The target was a DUF5615 domain-containing protein from Spirosomataceae: MKLLIDQNISHRIIPLITQESWDLFHVKDLGLRNADDHEIFRYARQNEFAAVITNDDDFVKLLNLFSSPPKIIWLRTGNCSTEYLAEILSERTVSINEFLESRDFTLYEVLKRTI

The starting binder was a nanobody (VHH): QVQLQESGGGLVQPGGSLRLSCAASGFTFSDNYMYWVRQAPEKGLEWVSTINLKDDVRYYKDSVKGRFTVSRDNAKNTLYLQMNSLKPEDAAQYYCAKSEPNGLLDSDQLDGLDYRGQGTQVTVSS

Here is the predicted structure of the unmutated complex.
Amino acid sequence: MKLLIDQNISHRIIPLITQESWDLFHVKDLGLRNADDHEIFRYARQNEFAAVITNDDDFVKLLNLFSSPPKIIWLRTGNCSTEYLAEILSERTVSINEFLESRDFTLYEVLKRTI
Amino acid sequence: QVQLQESGGGLVQPGGSLRLSCAASGFTFSDNYMYWVRQAPEKGLEWVSTINLKDDVRYYKDSVKGRFTVSRDNAKNTLYLQMNSLKPEDAAQYYCAKSEPNGLLDSDQLDGLDYRGQGTQVTVSS
């Protein structure tokens, strides 16, 4: 499954994730570095991306306006290292794959941990 | 043997709040998706909410989104549903549930919820 990583997440996350079922792409590597969120959303739809991975609520607004595809994986974890984000995604591989295959669910929202 | 026991139901006025609890035993609670479903008199089961194993991914029926919050405490084997801004249409018997095998079910797959408790009644009246 193709997953598109938004500008606000470092492209350095890609080699930290070793999930074979995911084809990870970053907007930087697709010539989308200066594209706005609507352009990125449209690109993901047109190019058959299963989801956009972002920490930005603008993609959730676009999902509400235009529906899936793509789905949105929204990381609401706050400021954290690229390594921590990779760990979050790697720990949730089964859950994310089940979400990506769902017919009903289009938003995967990872909440900030409460103390 | 899987056991689920709901509690915390009651009578509230419209706009009121309740917090439901579900005590779980007989399975590895932290490895399972957990579900809240409800049933009004003479109606079928209705999906309300689902929470993943990690207490950080939560799904809601559109009509309860923003009013209900599902959560879990894996150390206590307990599932919760915080219900705010209750409406008459929320009145129902509420059940916690799990599937076998464990997995994320779509809202039209409630036949896959093999286990649920006896439920707890929520009544909303003026």

The site combined target helix residues R92, S95, E98 and F99, the S102–F105 loop, and the following stretch through Y108 to L111. Binder CDR2 lay against target F99, F105 and Y108, while the acidic CDR3 met the loop. All structures and binding outcomes here were predicted computationally, and none was measured. Numbering is sequential along each chain and follows no antibody scheme.

## Variant 1: L53D+K54E+S107D+G112Q

In the starting binder, K54 grazed target R92, S107 hydrogen-bonded to target D104, and L53 and G112 had no stable contacts. Predicted binding was far stronger, and this variant became the running best.

The pose shifted. Binder E54 formed a salt bridge with target R113, binder D56 packed against the same arginine, and binder R58 paired its backbone with target E109. Charge reversal at position 54 plausibly suited this basic patch, although no substitution was isolated. The gain came despite two new like-charge pairs, binder D107 near target D104 and binder R58 near target R76. Binder Y33 also lost its hydrogen bond to target E98, and binder D106 its salt bridge to target R103.

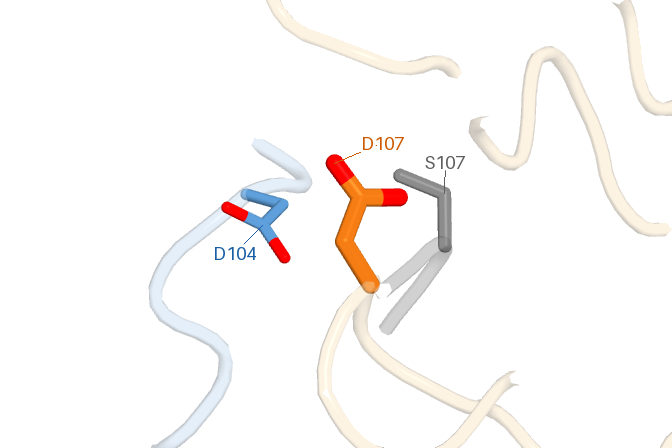
Binder S107D beside target D104, with the old side chain gray, the new one orange and target residues blue. In every panel, a dashed line is a polar contact in that particular model; the discussion ignores those that don't recur across predictions.

## Variant 2: E54L+V57A+D106N+D114A

Binder E54 paired with target R113, V57 lay against target R92 and Y108, and D106 hydrogen-bonded to target S102 and the R103 backbone. Binder D114 had no lasting contact. The variant ranked far worse than the running best.

No reliable complex emerged. Removing three negative charges and shrinking a packing side chain may have loosened both binder loops at once.

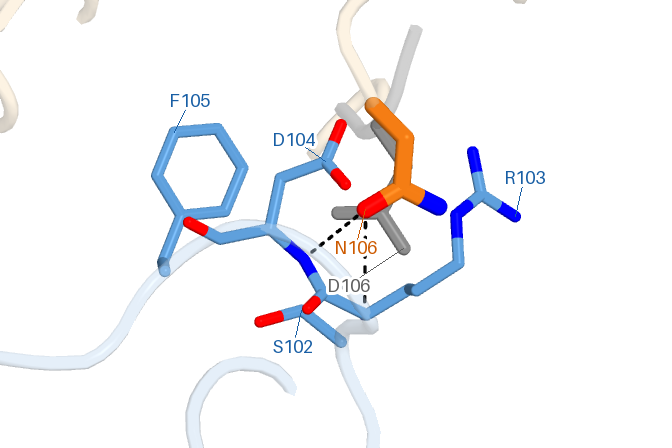
Binder D106N with target S102, R103, D104 and F105.

## Variant 3: T50Y+Y59W

Binder T50 only brushed target F105, whereas Y59 nestled among target F99, F105 and Y108. Predicted affinity decreased sharply.

The binder could not be placed with confidence. Two larger side chains may have overfilled the space beside the target's aromatic cluster.

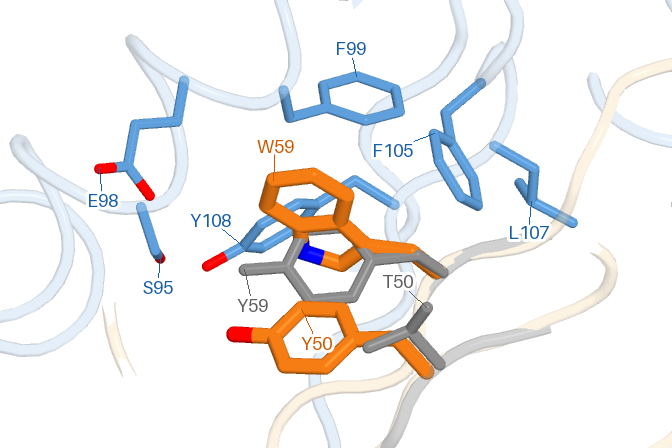
Binder T50Y+Y59W with target residues including F99, F105 and Y108.

## Variant 4: E54Y+Y59T

These substitutions replaced binder E54, the partner of target R113, and binder Y59 at the aromatic cluster. Predicted binding was much weaker.

The pose was uncertain, but tyrosine lacks the charge for a salt bridge, and threonine was probably too small to cover three target rings.

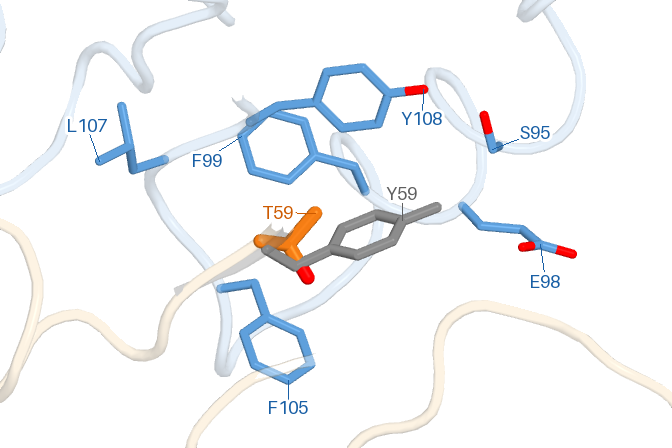
Binder Y59T with target residues including F99, F105 and Y108.

## Variant 5: E100R+P101T

Neither E100 nor P101, both in binder CDR3, touched the target consistently. The variant ranked better and became the running best, adding these substitutions to those of variant 1.

Binder R100 and T101 made no stable contacts either, so the contacts did not explain the gain. Removing proline's backbone restraint or offsetting the loop's negative charge may have helped indirectly.

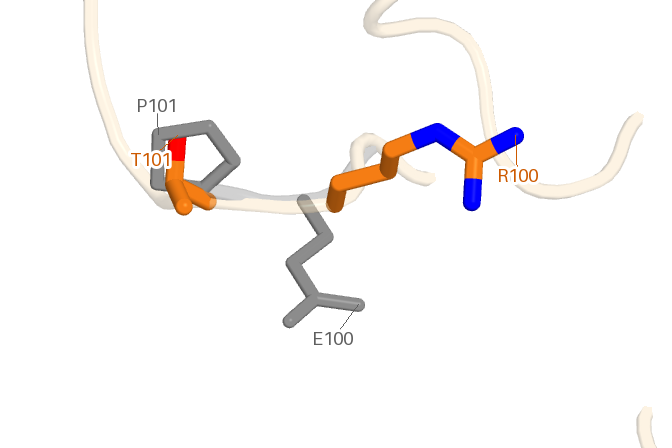
Binder E100R+P101T, with no target residue near enough to draw.

## Variant 6: D55G+R100K+D107E+L110Y

Binder D55 lightly touched target L111 and K112, and D107 made a backbone hydrogen bond to target D104. Binder R100 and L110 had no regular partners. Predicted affinity decreased relative to the running best.

Binder E107 kept the backbone bond and reached target R103, but binder D108 lost its salt bridge to that arginine. Binder K61 also lost its packing against target D104 and F105. The longer glutamate may have disturbed the fit around this loop, though the other substitutions could have contributed.

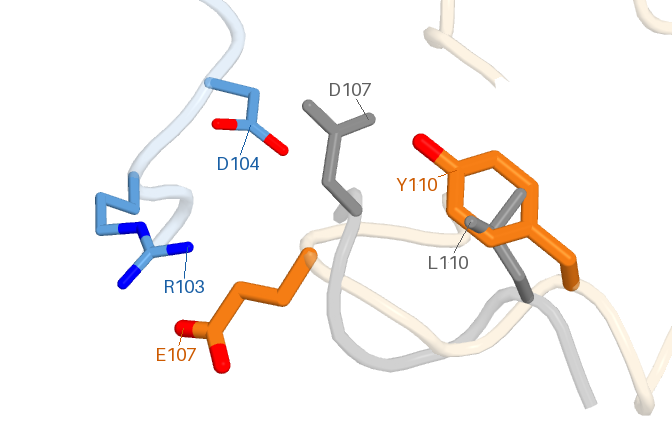
Binder D107E+L110Y with target R103 and D104.

## Variant 7: V57W+L104H+D106N+D107E

Binder V57 contacted target R92 and Y108, L104 rested on target E98, F99 and F105, and D106 and D107 held the target loop. This combination ranked far worse.

Prediction gave no dependable pose. Tryptophan may have been too bulky at position 57 and histidine too polar at 104, but their effects could not be separated from those of replacing the aspartates.

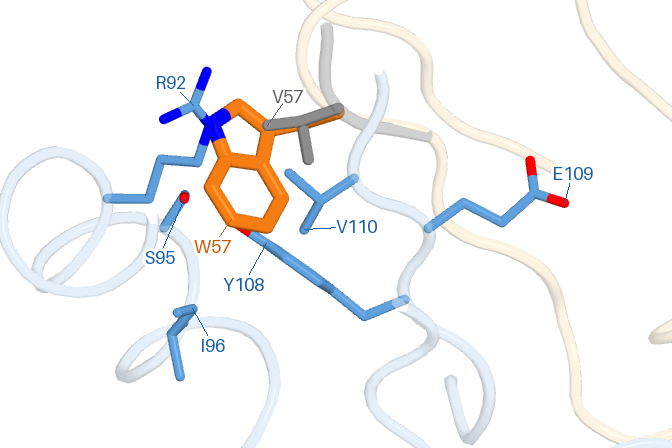
Binder V57W, laid onto the earlier design's pose, with target residues including R92 and Y108.

## Variant 8: E54N+D56V+L105I+D107K

Binder E54 and D56 both formed salt bridges with target R113, and D56 formed another with target R92. Binder L105 grazed target F105, and D107 sat beside target D104. Predicted binding became far weaker.

No convincing pose was found. Neutralizing both acids that faced the target arginines was a likely cause, and it may have masked any benefit of lysine near target D104.

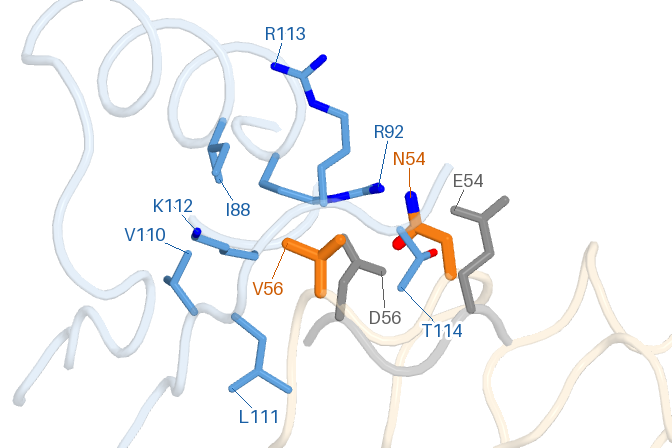
Binder E54N+D56V with target residues including R92, L111 and R113.

## Variant 9: D106N+D108E

Binder D106 hydrogen-bonded to target S102 and the R103 backbone, while binder D108 paired with the charge of R103. A large decrease in predicted affinity followed.

Binder E108 preserved the salt bridge, but N106 retained only a glancing contact with target D104, and binder V57 lost target R92. The lost hydrogen bonds pointed to D106N, although it was not tested alone. Aspartate offers two acceptor oxygens to asparagine's one, which may have mattered more than repulsion from target D104.

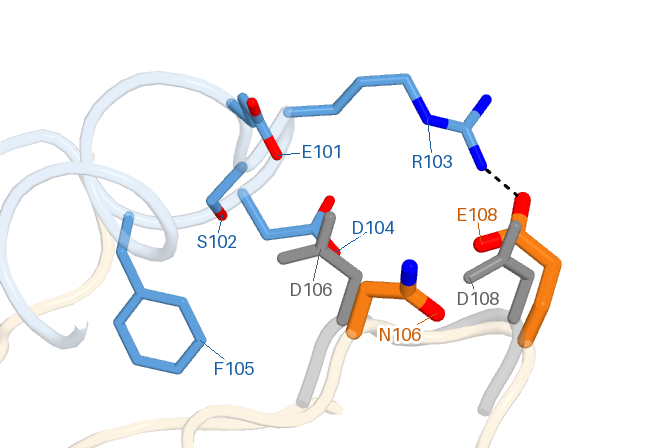
Binder D106N+D108E with target E101 through F105.

## Variant 10: D56Q+Y59M+L104N+D106Q

Binder D56 bridged target R92 and R113, Y59 and L104 covered the aromatic cluster, and D106 gripped the target loop. The variant ranked much worse than the running best.

Binder Q56 kept a backbone bond to target L111 and hydrogen-bonded to R92, but the salt bridges from binder positions 54 and 56 disappeared. Binder M59 still touched the cluster, whereas N104 lost both phenylalanines and Q106 moved to target E98 and E101. Poorer charge pairing and hydrophobic cover probably outweighed new contacts such as binder L105 on target F105.

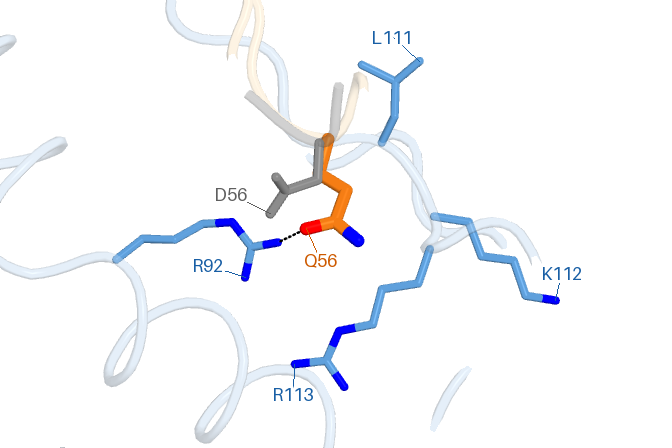
Binder D56Q with target R92, L111, K112 and R113.

## Variant 11: D55G+V57I+L105P+L113I

Binder V57 lay against target R92 and Y108. Binder D55 skimmed target L111 and K112, L105 skimmed target F105, and L113 had no stable contact. Predicted binding was weaker.

Binder I57 kept valine's partners, and binder K61 gained a salt bridge with target D104, but binder D106 lost its hold on target S102. Proline may have bent the backbone next to D106, though glycine at position 55 could also have loosened CDR2.

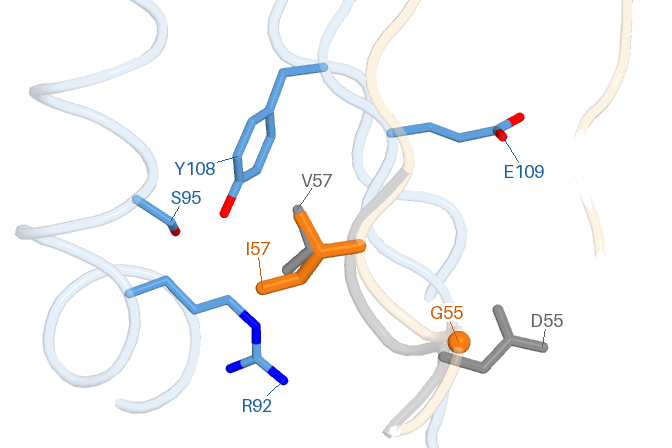
Binder D55G+V57I with target R92, S95, Y108 and E109.

## Variant 12: R58V+D107Y

Binder R58 paired its backbone with target E109 and lay along E109 and L111, close to the like charge of target R76. Binder D107 adjoined target D104. Predicted affinity decreased greatly.

Binder Y107 kept its backbone bond and packed against target D104 and F105. However, binder V58 made no stable contact, and binder E54 and D56 lost their salt bridges to target R113. Arginine's long side chain may have helped seat CDR2 despite the nearby positive charge.

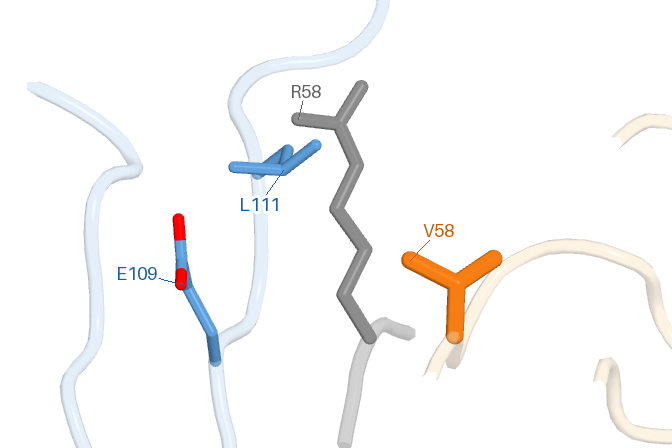
Binder R58V with target E109 and L111.

## Variant 13: D55G+S99G+R100K+D107E

Binder S99 and R100 had no consistent target partners, D55 was marginal, and D107 bonded through its backbone to target D104. The result ranked far worse.

Binder E107 kept that bond, while packing was lost between binder V57 and target R92 and between binder D106 and target D104. Variant 6, with L110Y instead of S99G, had suffered less, hinting that glycine at position 99 made CDR3 too flexible.

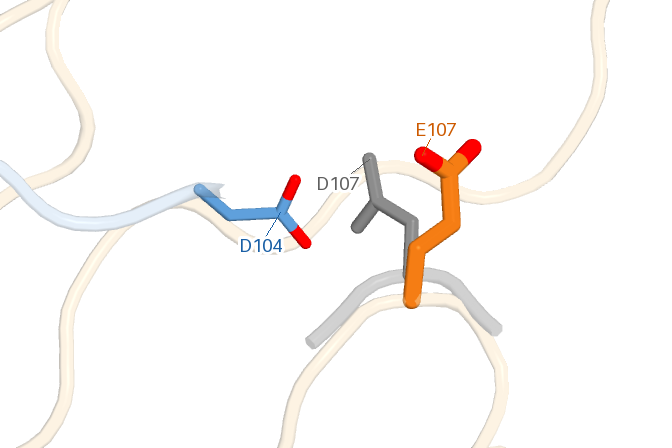
Binder D107E beside target D104.

## Variant 14: Y59I+D107L

Aliphatic residues replaced binder Y59, on target F99, F105 and Y108, and binder D107, beside target D104. Predicted binding was far weaker than for the running best.

The complex could not be modelled reliably. Branched isoleucine may have been a poor substitute for a flat ring, and leucine may have been ill suited to the polar target loop.

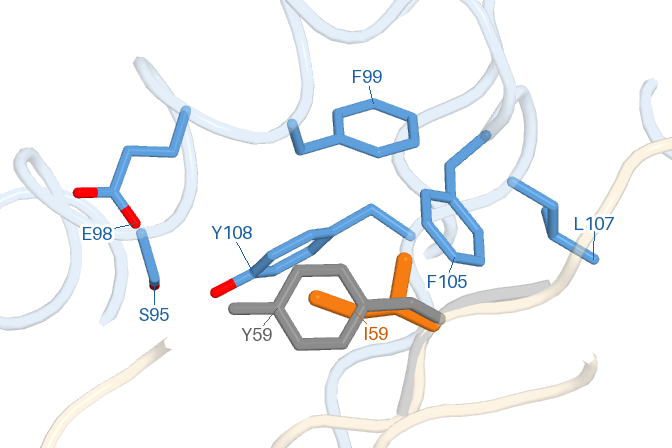
Binder Y59I with target residues including F99, F105 and Y108.

## Variant 15: S99G+D107E

This pair altered only CDR3, where binder S99 lacked a stable contact and D107 bonded to target D104. Predicted affinity decreased steeply.

Binder E107 made the same contacts as aspartate, and only the packing of binder K61 on target F105 disappeared, which hardly explained so large a drop. D55G and R100K were thus not needed for a loss like that of variant 13, and altered CDR3 conformation remained a possible cause.

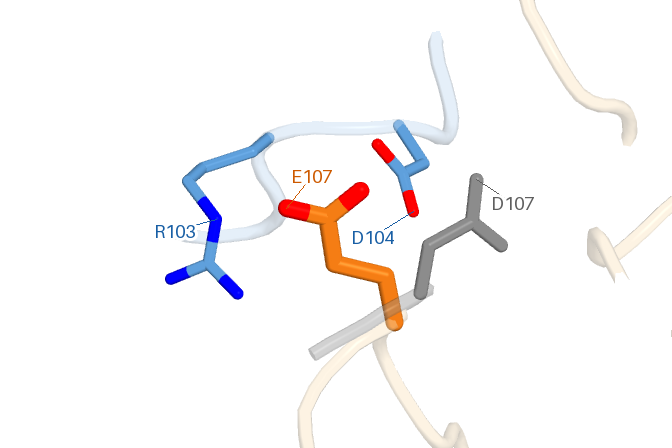
Binder D107E with target R103 and D104.

## Variant 16: T50A+Y59N+L104R+D108S

Binder Y59 and L104 covered the aromatic cluster, T50 sat at its edge, and D108 paired with target R103. The variant ranked far worse.

No trustworthy pose resulted. Polar and charged replacements probably matched the target phenylalanines poorly, and serine could not supply the salt bridge.

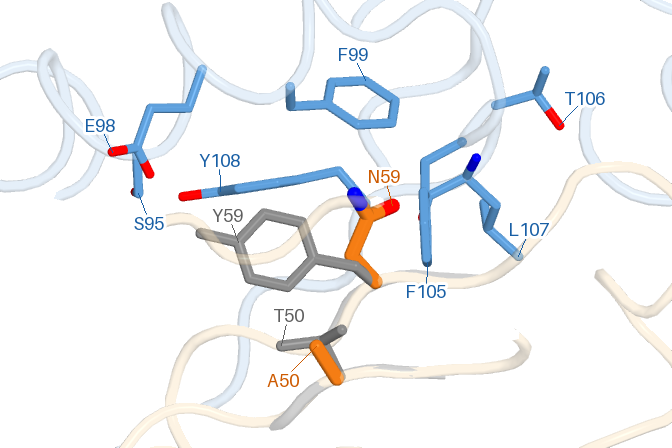
Binder T50A+Y59N, laid onto the earlier design's pose, with target residues including F99, F105 and Y108.

## The final design and the target's preferences

Variant 5 was the overall best. It carried L53D+K54E+E100R+P101T+S107D+G112Q and ranked far better than the start, with a confidently predicted interface.

Its sequence was: QVQLQESGGGLVQPGGSLRLSCAASGFTFSDNYMYWVRQAPEKGLEWVSTINDEDDVRYYKDSVKGRFTVSRDNAKNTLYLQMNSLKPEDAAQYYCAKSRTNGLLDDDQLDQLDYRGQGTQVTVSS

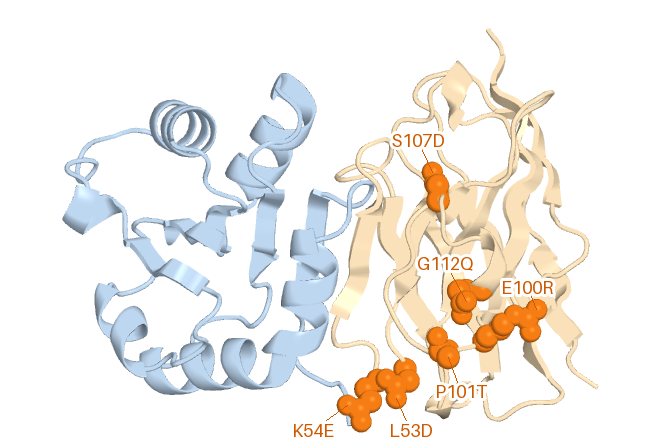
The final complex, with the target pale blue, the binder pale orange and side chains that differ from the start as orange spheres.

The predictions favored a hydrophobic center flanked by acids, although substitutions were always tested in groups, so individual roles remain inferences. At the center, binder Y59 and L104 covered target F99 and F105, assisted by binder W47 on F105 and a compact V57 on target Y108. On one flank, binder E54 and D56 met target R113, with D56 also reaching R92. On the other, binder D106 hydrogen-bonded to the target loop, D107 bonded to target D104, and an acid at position 108 paired with target R103. Binder R58 and framework residues Y60 and D62 added backbone pairing along target D104–E109, supported by packing from binder K61 and K65.

The predictions disfavored every combination that replaced binder Y59 or D106, made L104 polar, neutralized E54 or D56, shortened R58, or put glycine at position 55 or 99. Even conservative substitutions such as D106N and D107E appeared only in poorer variants. Designs ranked best when they kept the aromatic packing, salt bridges and loop hydrogen bonds together, even at the price of nearby like charges.